The target is the DnaA regulatory inactivator Hda from Rhodocyclales.

Target sequence: MKQLLLDIDCSAPAGFEHFVAGDNAALLAALHEAALAGSDPLYLWGPHGSGKSHLLAATAALAREAGRPSRRLPPAPSSGDADALPTPALLIVDDVDDLTAAQQIALFNAFNACRERRSTLIVAGSAPPRDLVLREDLRTRIGQALVFEIRPPDDDVRRGIIESLAQRRRIRLDGEVVGFVLRHGNRDMASLLSVFEALDRASLENKRPITLPLLRSLVQSGLDI

Starting minibinder sequence: MTYEEIKDFLKRAGNRSLLDYAEALEDVYLEKEGEGLSEKIQRSFEGLHDQVVQTVRYMKRRQ

Structure prediction before any mutation:
């Protein structure tokens, strides 16, 4: 598994594939290992919209398919039966910045429990460990995890992608619409695709140009940008 | 996986949205490469490429 991920083609580089190696490759390998076999605790940090929640959801799904149950702490409101499961192989904490004092104590204890039970703990937050506004004992434990920064894509790259997608689908986007997505949308791939599919569907169903009011109505109806 | 293998998989899976995204990402990369890639721009492409790779690997394991 790891050797296949590190098997770099040494023939002439072909454009885009030359960028596979880097900090993100190590993060993806670590998330894969955590899901399939288990690992030391992981801490992922980056600004809102950097793709943290998408990566965590993909990791949990991979673990579930491998027969390794996962649970979110604190429990998601719509998760249903996750709280009734036995000790999970994978524990996930999104938005560590938002934990109450009681939840911070529970997370600190989870570091100890996961180590003893050989469960993997993955934590996500908005800042490097030393900058987190949390209990000192918890912050220290997070700082001892495998720490990865998720850097959002450059806005010029995101703009180019949105414009190329629109051109491929023959969708007219006003600069106001593109600007709104860049300022207010999540920066990760999944969010861009979701927004674009919603805009494409709305354009086809209503035979209307894509306008800022239409985009705002989609966001109000639950489109996560 | 090579990027061409990724695109071939997406064509066979019928995932037009992700295929269009992968091709758009490649088009933008080639445009920026012609202008000269800064370190910041290069890291942006690395991050987006890794997200495509992880998504395709997830899809393949579900099949």
């Amino acid at each position: 598994m790891k050797q296949l991920l590190l098997d770099i083609d040494c023939s002439a580089p072909a454009g885009f594939e030359h960028f596979v190696a880097g900090d993100n490759a190590a993060l993806l390998a670590a998330l894969h290992e955590a899901a399939l076999a288990g690992s030391d605790p992981l801490y992922l940090w980056g600004p809102h919209g950097s793709g943290k929640s998408h990566l965590l959801a993909a990791t949990a799904a991979l673990a579930r398919e491998a027969g390794r149950p996962s649970r979110r702490l604190p429990p998601a409101p719509s998760s249903g039966d996750a709280d009734a499961l036995p000790t999970p192989a994978l524990l996930i904490v999104d938005d560590v910045d938002d934990l109450t004092a009681a939840q911070q104590i529970a997370l600190f204890n989870a570091f100890n429990a996961c180590r003893e039970r050989r469960s993997t703990l993955i934590v996500a937050g908005s800042a490097p460990p030393r900058d987190l506004v949390l209990r000192e004992d918890l912050r220290t434990r997070i700082g001892q995890a495998l720490v990865f920064e998720i850097r959002p894509p450059d806005d010029d790259v995101r703009r180019g992608i949105i414009e190329s997608l629109a051109q491929r689908r023959r969708i007219r986007l006003d600069g106001e619409v593109v600007g709104f997505v860049l300022r207010h949308g999540n920066r990760d791939m999944a969010s861009l695709l979701s927004v674009f599919e919603a805009l494409d569907r709305a354009s086809l169903e209503n035979k209307r140009p894509i306008t800022l009011p239409l985009l705002r109505s989609l966001v109000q109806s639950g489109l996560d940008i | 996986m090579t990027y061409e293998e990724i695109k071939d998989f997406l064509k066979r899976a019928g995932n037009r949205s992700l295929l269009d995204y992968a091709e758009a990402l490649e088009d933008v990369y080639l445009e920026k490469e012609g202008e000269g890639l800064s370190e910041k721009i290069q890291r942006s492409f690395e991050g987006l490429h890794d997200q495509v790779v992880q998504t395709v690997r997830y899809m393949k394991r579900r099949q």

Every structure here is a prediction, and every binding outcome is inferred from those predictions rather than measured.

## Variant 1: Y29M and F45A

Mutating the binder with Y29M in helix 2 and F45A in helix 3 gives a large predicted loss. Originally, both rings meet target F16, with Y29 also reaching target G15 and F19, and F45 reaching target V157. The variant cannot be placed reliably. Losing this aromatic cluster is the likely cause, though neither mutation can be blamed alone. The starting design remains the incumbent.

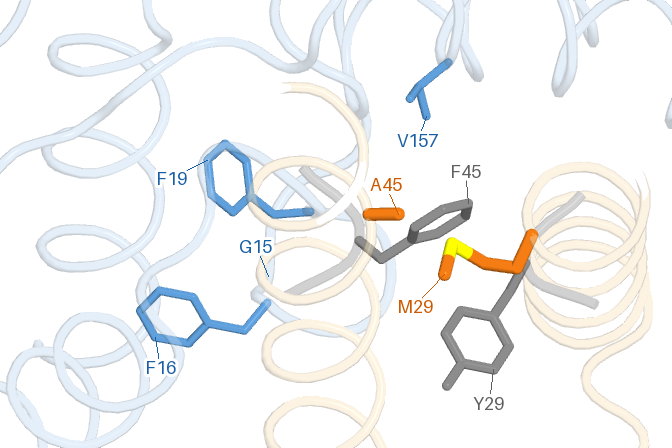
Y29M and F45A beside target G15, F16, F19 and V157, with old side chains gray, new ones orange and target residues blue. Dashes in these pictures mark polar contacts in a single prediction; the text goes by what most predictions agree on, which may be fewer bonds.

## Variant 2: A24Y

With A24Y in helix 2, predicted affinity is far lower. The alanine fits against target S164 and L165, whereas the tyrosine version has no dependable binding mode. There is probably too little room for a ring.

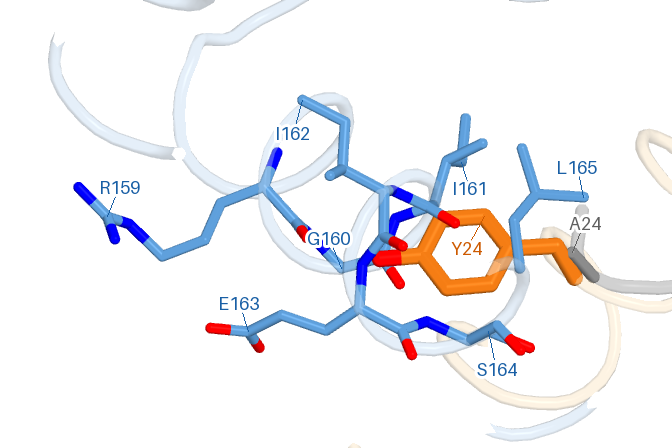
A24Y overlaid on the earlier design's pose, alongside target R159 through L165.

## Variant 3: Y58I

Y58I, in helix 3, outperforms the incumbent in silico and replaces it. The tyrosine contacts target A61, while isoleucine reaches target A58 as well. A compact aliphatic group may fit these small nonpolar residues better. Elsewhere, binder E26, K32 and K40 pick up target F16, D156 and D154 respectively, and binder A24 loses target S164.

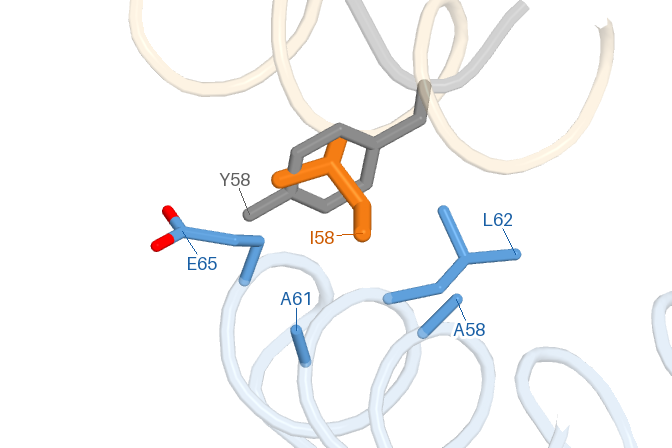
Y58I with target A58, A61, L62 and E65.

## Variant 4: E46D

E46D in helix 3 brings a predicted loss. Glutamate lies against target F19 and N24, despite the like charge of target D23 nearby. Aspartate retains only N24, suggesting that reach matters. Binder Y3 also loses its backbone hydrogen bond to target E17, and binder Y29 separates from target F16.

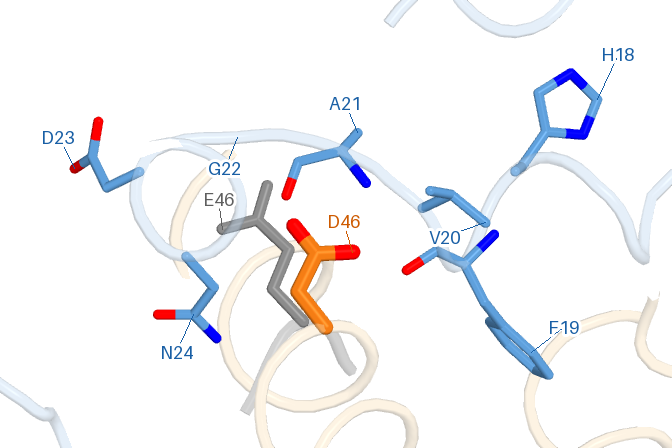
E46D beside target H18 through N24.

## Variant 5: D50L

Predicted affinity is higher with D50L in helix 3, and this variant becomes the incumbent. Aspartate touches only target L28, but leucine nestles among target N24, L27, L28 and L55. This leucine-rich patch plausibly prefers a hydrophobic partner to a carboxylate, which is costly to remove from water. Binder S17 also gains a hydrogen bond to target R169, and binder Y21 reaches target L192.

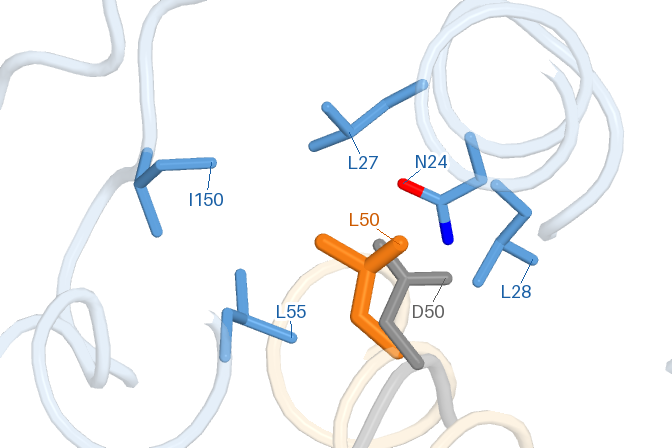
D50L among target N24, L27, L28 and L55.

## Variant 6: A24G and V28I

The helix 2 pair A24G and V28I underperforms in silico. Glycine gives up alanine's contact with target L165 and only grazes target S164 and R168. Valine spans target V157, G160 and I161, but the larger isoleucine keeps just G160. Glycine's low helix propensity or a poorer isoleucine fit could be responsible, and the pair does not separate them.

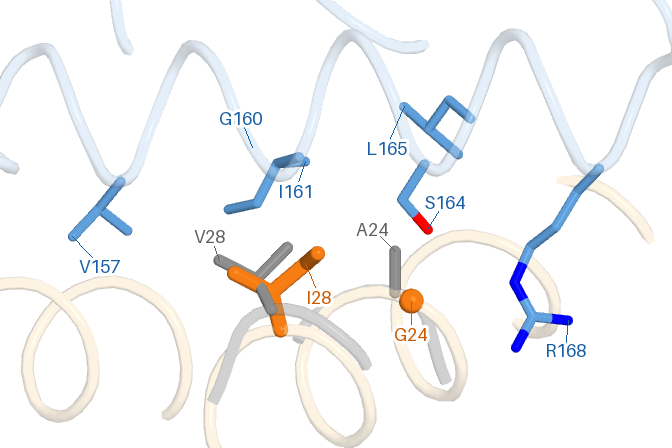
A24G and V28I with target V157, G160, I161, S164, L165 and R168.

## Variant 7: E46D

Tried on the incumbent that now carries L50, E46D lowers predicted affinity. Both acids contact target N24 and make a backbone hydrogen bond with it, while aspartate trades target V20 for F19. That swap explains little. Losses nearby may matter more: binder F45, L50 and Q54 let go of target F16, N24 and L31 respectively.

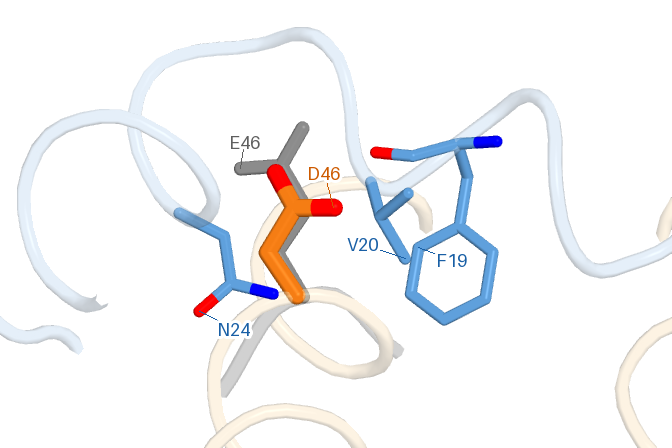
E46D with target F19, V20 and N24.

## Variant 8: E26D

A predicted loss follows E26D in helix 2. Glutamate rests against target F16, whereas aspartate finds no lasting partner, perhaps because it is a methylene shorter. Binder Y29 also loses target F16, and binder K40 loses target D154.

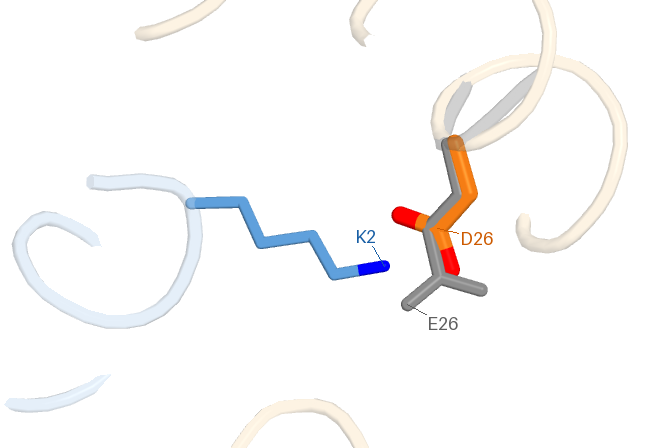
E26D with the old binder overlaid on the new pose, showing target K2.

## Variant 9: D20L

D20L, also in helix 2, underperforms by a wide margin in silico. In the incumbent, aspartate only brushes target L165, R168 and R169. Leucine makes fuller contact with L165 and R169, but binder Y29 and L50 lose target G15 and N24 respectively. Negative charge beside the arginines may be worth more than added packing, consistent with the starting design's salt bridge from binder D20 to target R169.

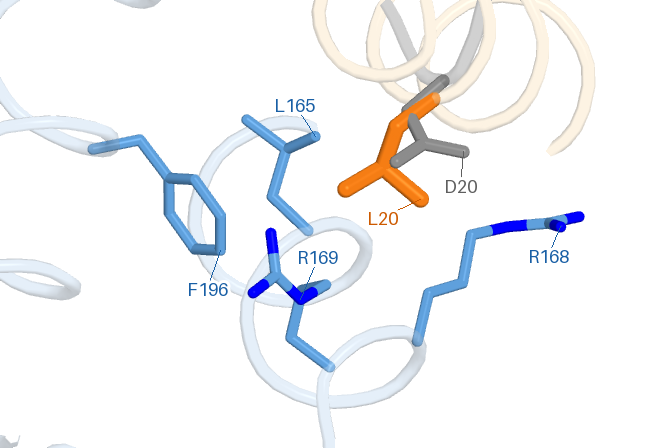
D20L near target L165, R168, R169 and F196.

## Variant 10: H49K

Predicted affinity is much lower for H49K in helix 3. Histidine sits against target F16 and V20 and hydrogen-bonds to target N24. Lysine holds no stable contact, and the binder docks differently. A flexible, charged chain seems a poor substitute for a ring that offers both packing and hydrogen bonding.

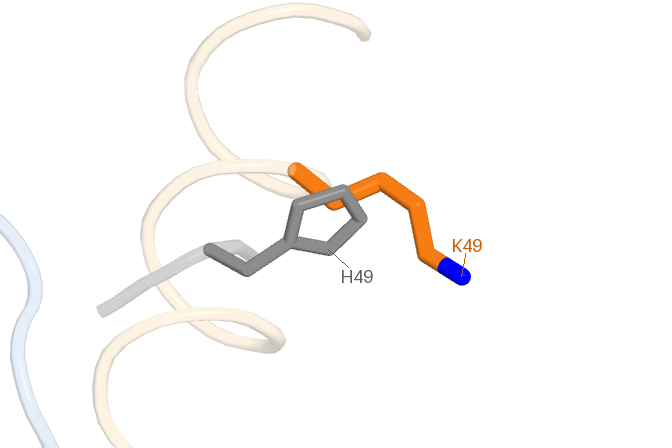
H49K with the old binder overlaid on the new pose and no target residue close enough to draw.

## Variant 11: Q54L and T55Q

Together, Q54L and T55Q in helix 3 yield a predicted gain, and both are carried forward. Binder Q54 contacts target L28, L31 and L55 and hydrogen-bonds to target T59, while leucine settles against target L28 and A58. Binder Q55 keeps threonine's contact with target M189 but drops its hydrogen bond to target H54.

Nearby, binder R57 switches its hydrogen bond from the backbone of target L28 to target H32. Leucine may better suit the largely nonpolar surroundings, but neither mutation can be credited separately.

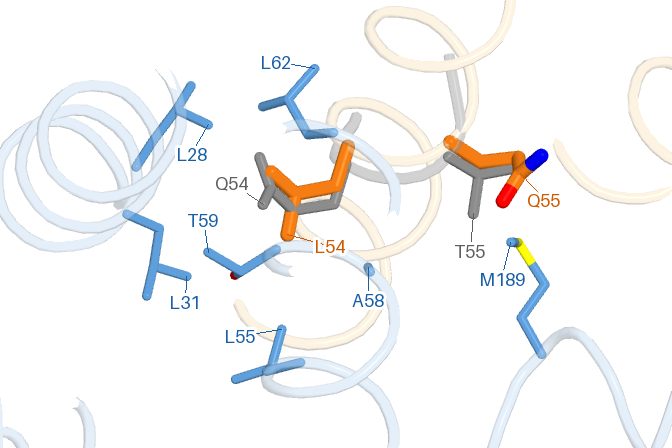
Q54L and T55Q with target L28, L31, L55, A58, T59 and M189.

## Variant 12: E46D

Against this new incumbent, E46D underperforms in silico. Glutamate's contact and backbone hydrogen bond with target N24 disappear, aspartate has no consistent partner, and the binder shifts position. The same outcome in three backgrounds suggests that side-chain length matters here even when charge is preserved.

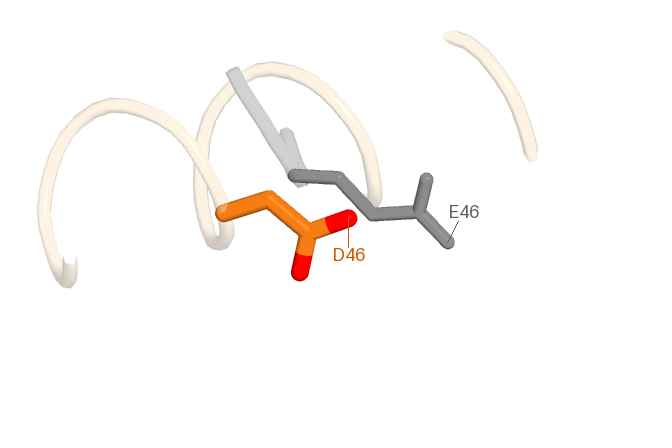
E46D with the old binder superimposed on the new pose and no target residue within drawing range.

## Variant 13: Y21D and R62Y

Combining Y21D in helix 2 with R62Y in helix 3 produces a large predicted loss. Binder Y21 occupies a hydrophobic patch formed by target I161, L165, M189, L192 and L193, while binder R62 touches target E65. No trustworthy complex emerges for the variant. Putting an acid into that patch is the likelier problem, although its effect is not isolated.

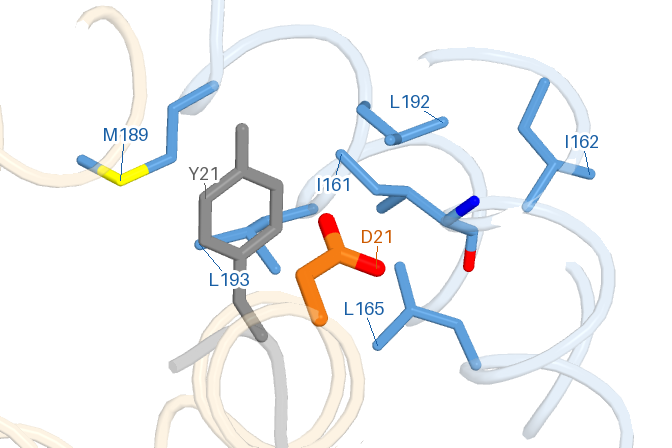
Y21D overlaid on the earlier design's pose, among target I161, L165, M189, L192 and L193.

## Variant 14: S44K and R61A

With S44K and R61A in helix 3, predicted affinity is far lower. Serine tucks against target P153 and V157 and hydrogen-bonds to the backbone of target D154. Arginine stretches across target L36, L62, E65 and A66. The variant's placement is uncertain. Lysine may crowd the serine site, alanine may be too short for the arginine site, or both.

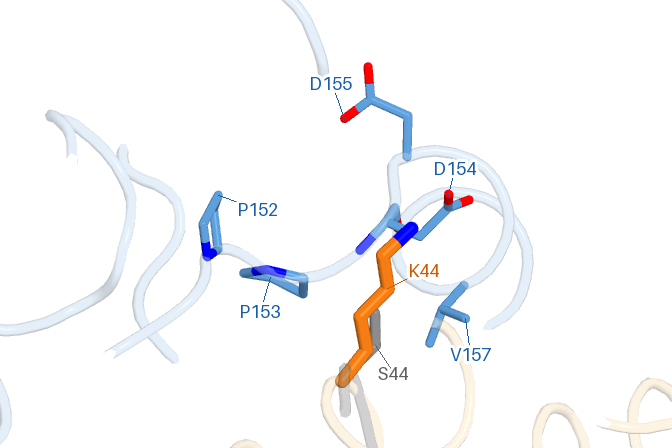
S44K overlaid on the earlier design's pose, near target P153, D154 and V157.

## Variant 15: R61V

R61V alone underperforms heavily in silico. Valine sustains none of arginine's contacts with target L36, L62, E65 and A66, and the binding mode changes. The site appears to need a long side chain, perhaps with positive charge near target E65, which also fits the result for the pair containing R61A.

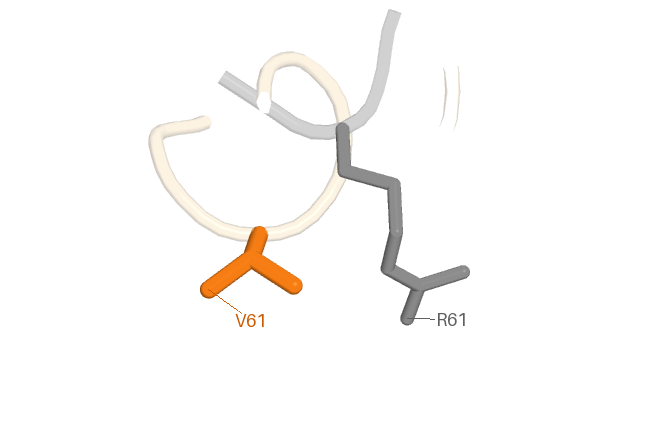
R61V with the old binder overlaid on the new pose and no target residue near enough to show.

## Variant 16: E46N and Q51Y

The helix 3 mutations E46N and Q51Y give a large predicted loss. Asparagine loses glutamate's hold on target N24. Binder Q51 contacts target H54 and M189 and hydrogen-bonds to the M189 backbone, whereas tyrosine ends up at target F16, E17 and V20. Binder S17 and L18 also lose their links to target R169 and M189 respectively. This suggests a broad rearrangement, to which either mutation could contribute.

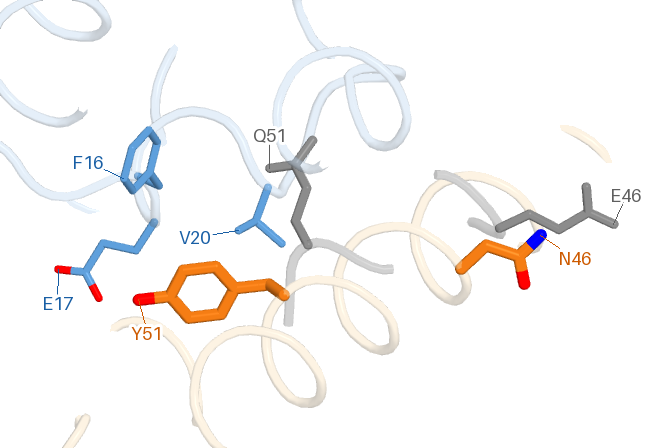
E46N and Q51Y with the old binder overlaid on the new pose, showing target F16, E17 and V20.

## The resulting design

The best design overall carries D50L, Q54L, T55Q and Y58I. Its interface is confidently modelled, and its predicted affinity is far higher than that of the starting design.

Final sequence: MTYEEIKDFLKRAGNRSLLDYAEALEDVYLEKEGEGLSEKIQRSFEGLHLQVVLQVRIMKRRQ

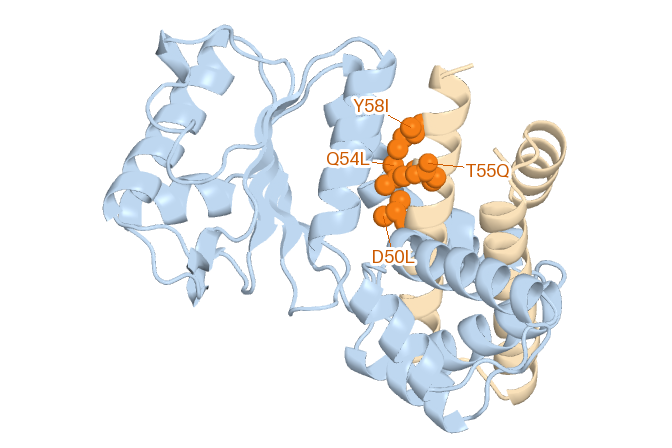
The final complex, with the target pale blue, the binder pale orange and side chains that differ from the start as orange spheres.

## What Hda wants from a binder

The predictions favor aliphatic side chains on helix 3 facing target L27, L28, L55, A58 and A61. Binder L50 and I58 each have individual support, while L54 is supported only together with Q55. They also favor keeping the binder's rings: Y29, F45 and H49 around target F16, and Y21 in the patch around target M189. Of these, only H49 is tested alone.

Elsewhere on the binder, the predictions prefer a small alanine at 24, an acid at 20 beside the target's arginines, full-length glutamates at 26 and 46, and a long arginine at 61. S44 and Q51, which hydrogen-bond to the target backbone, look worth keeping on the evidence of paired mutations. The changes they disfavor are adding bulk where the chains sit close, placing acids against hydrophobic patches, and shortening the glutamates or arginine that reach across to Hda.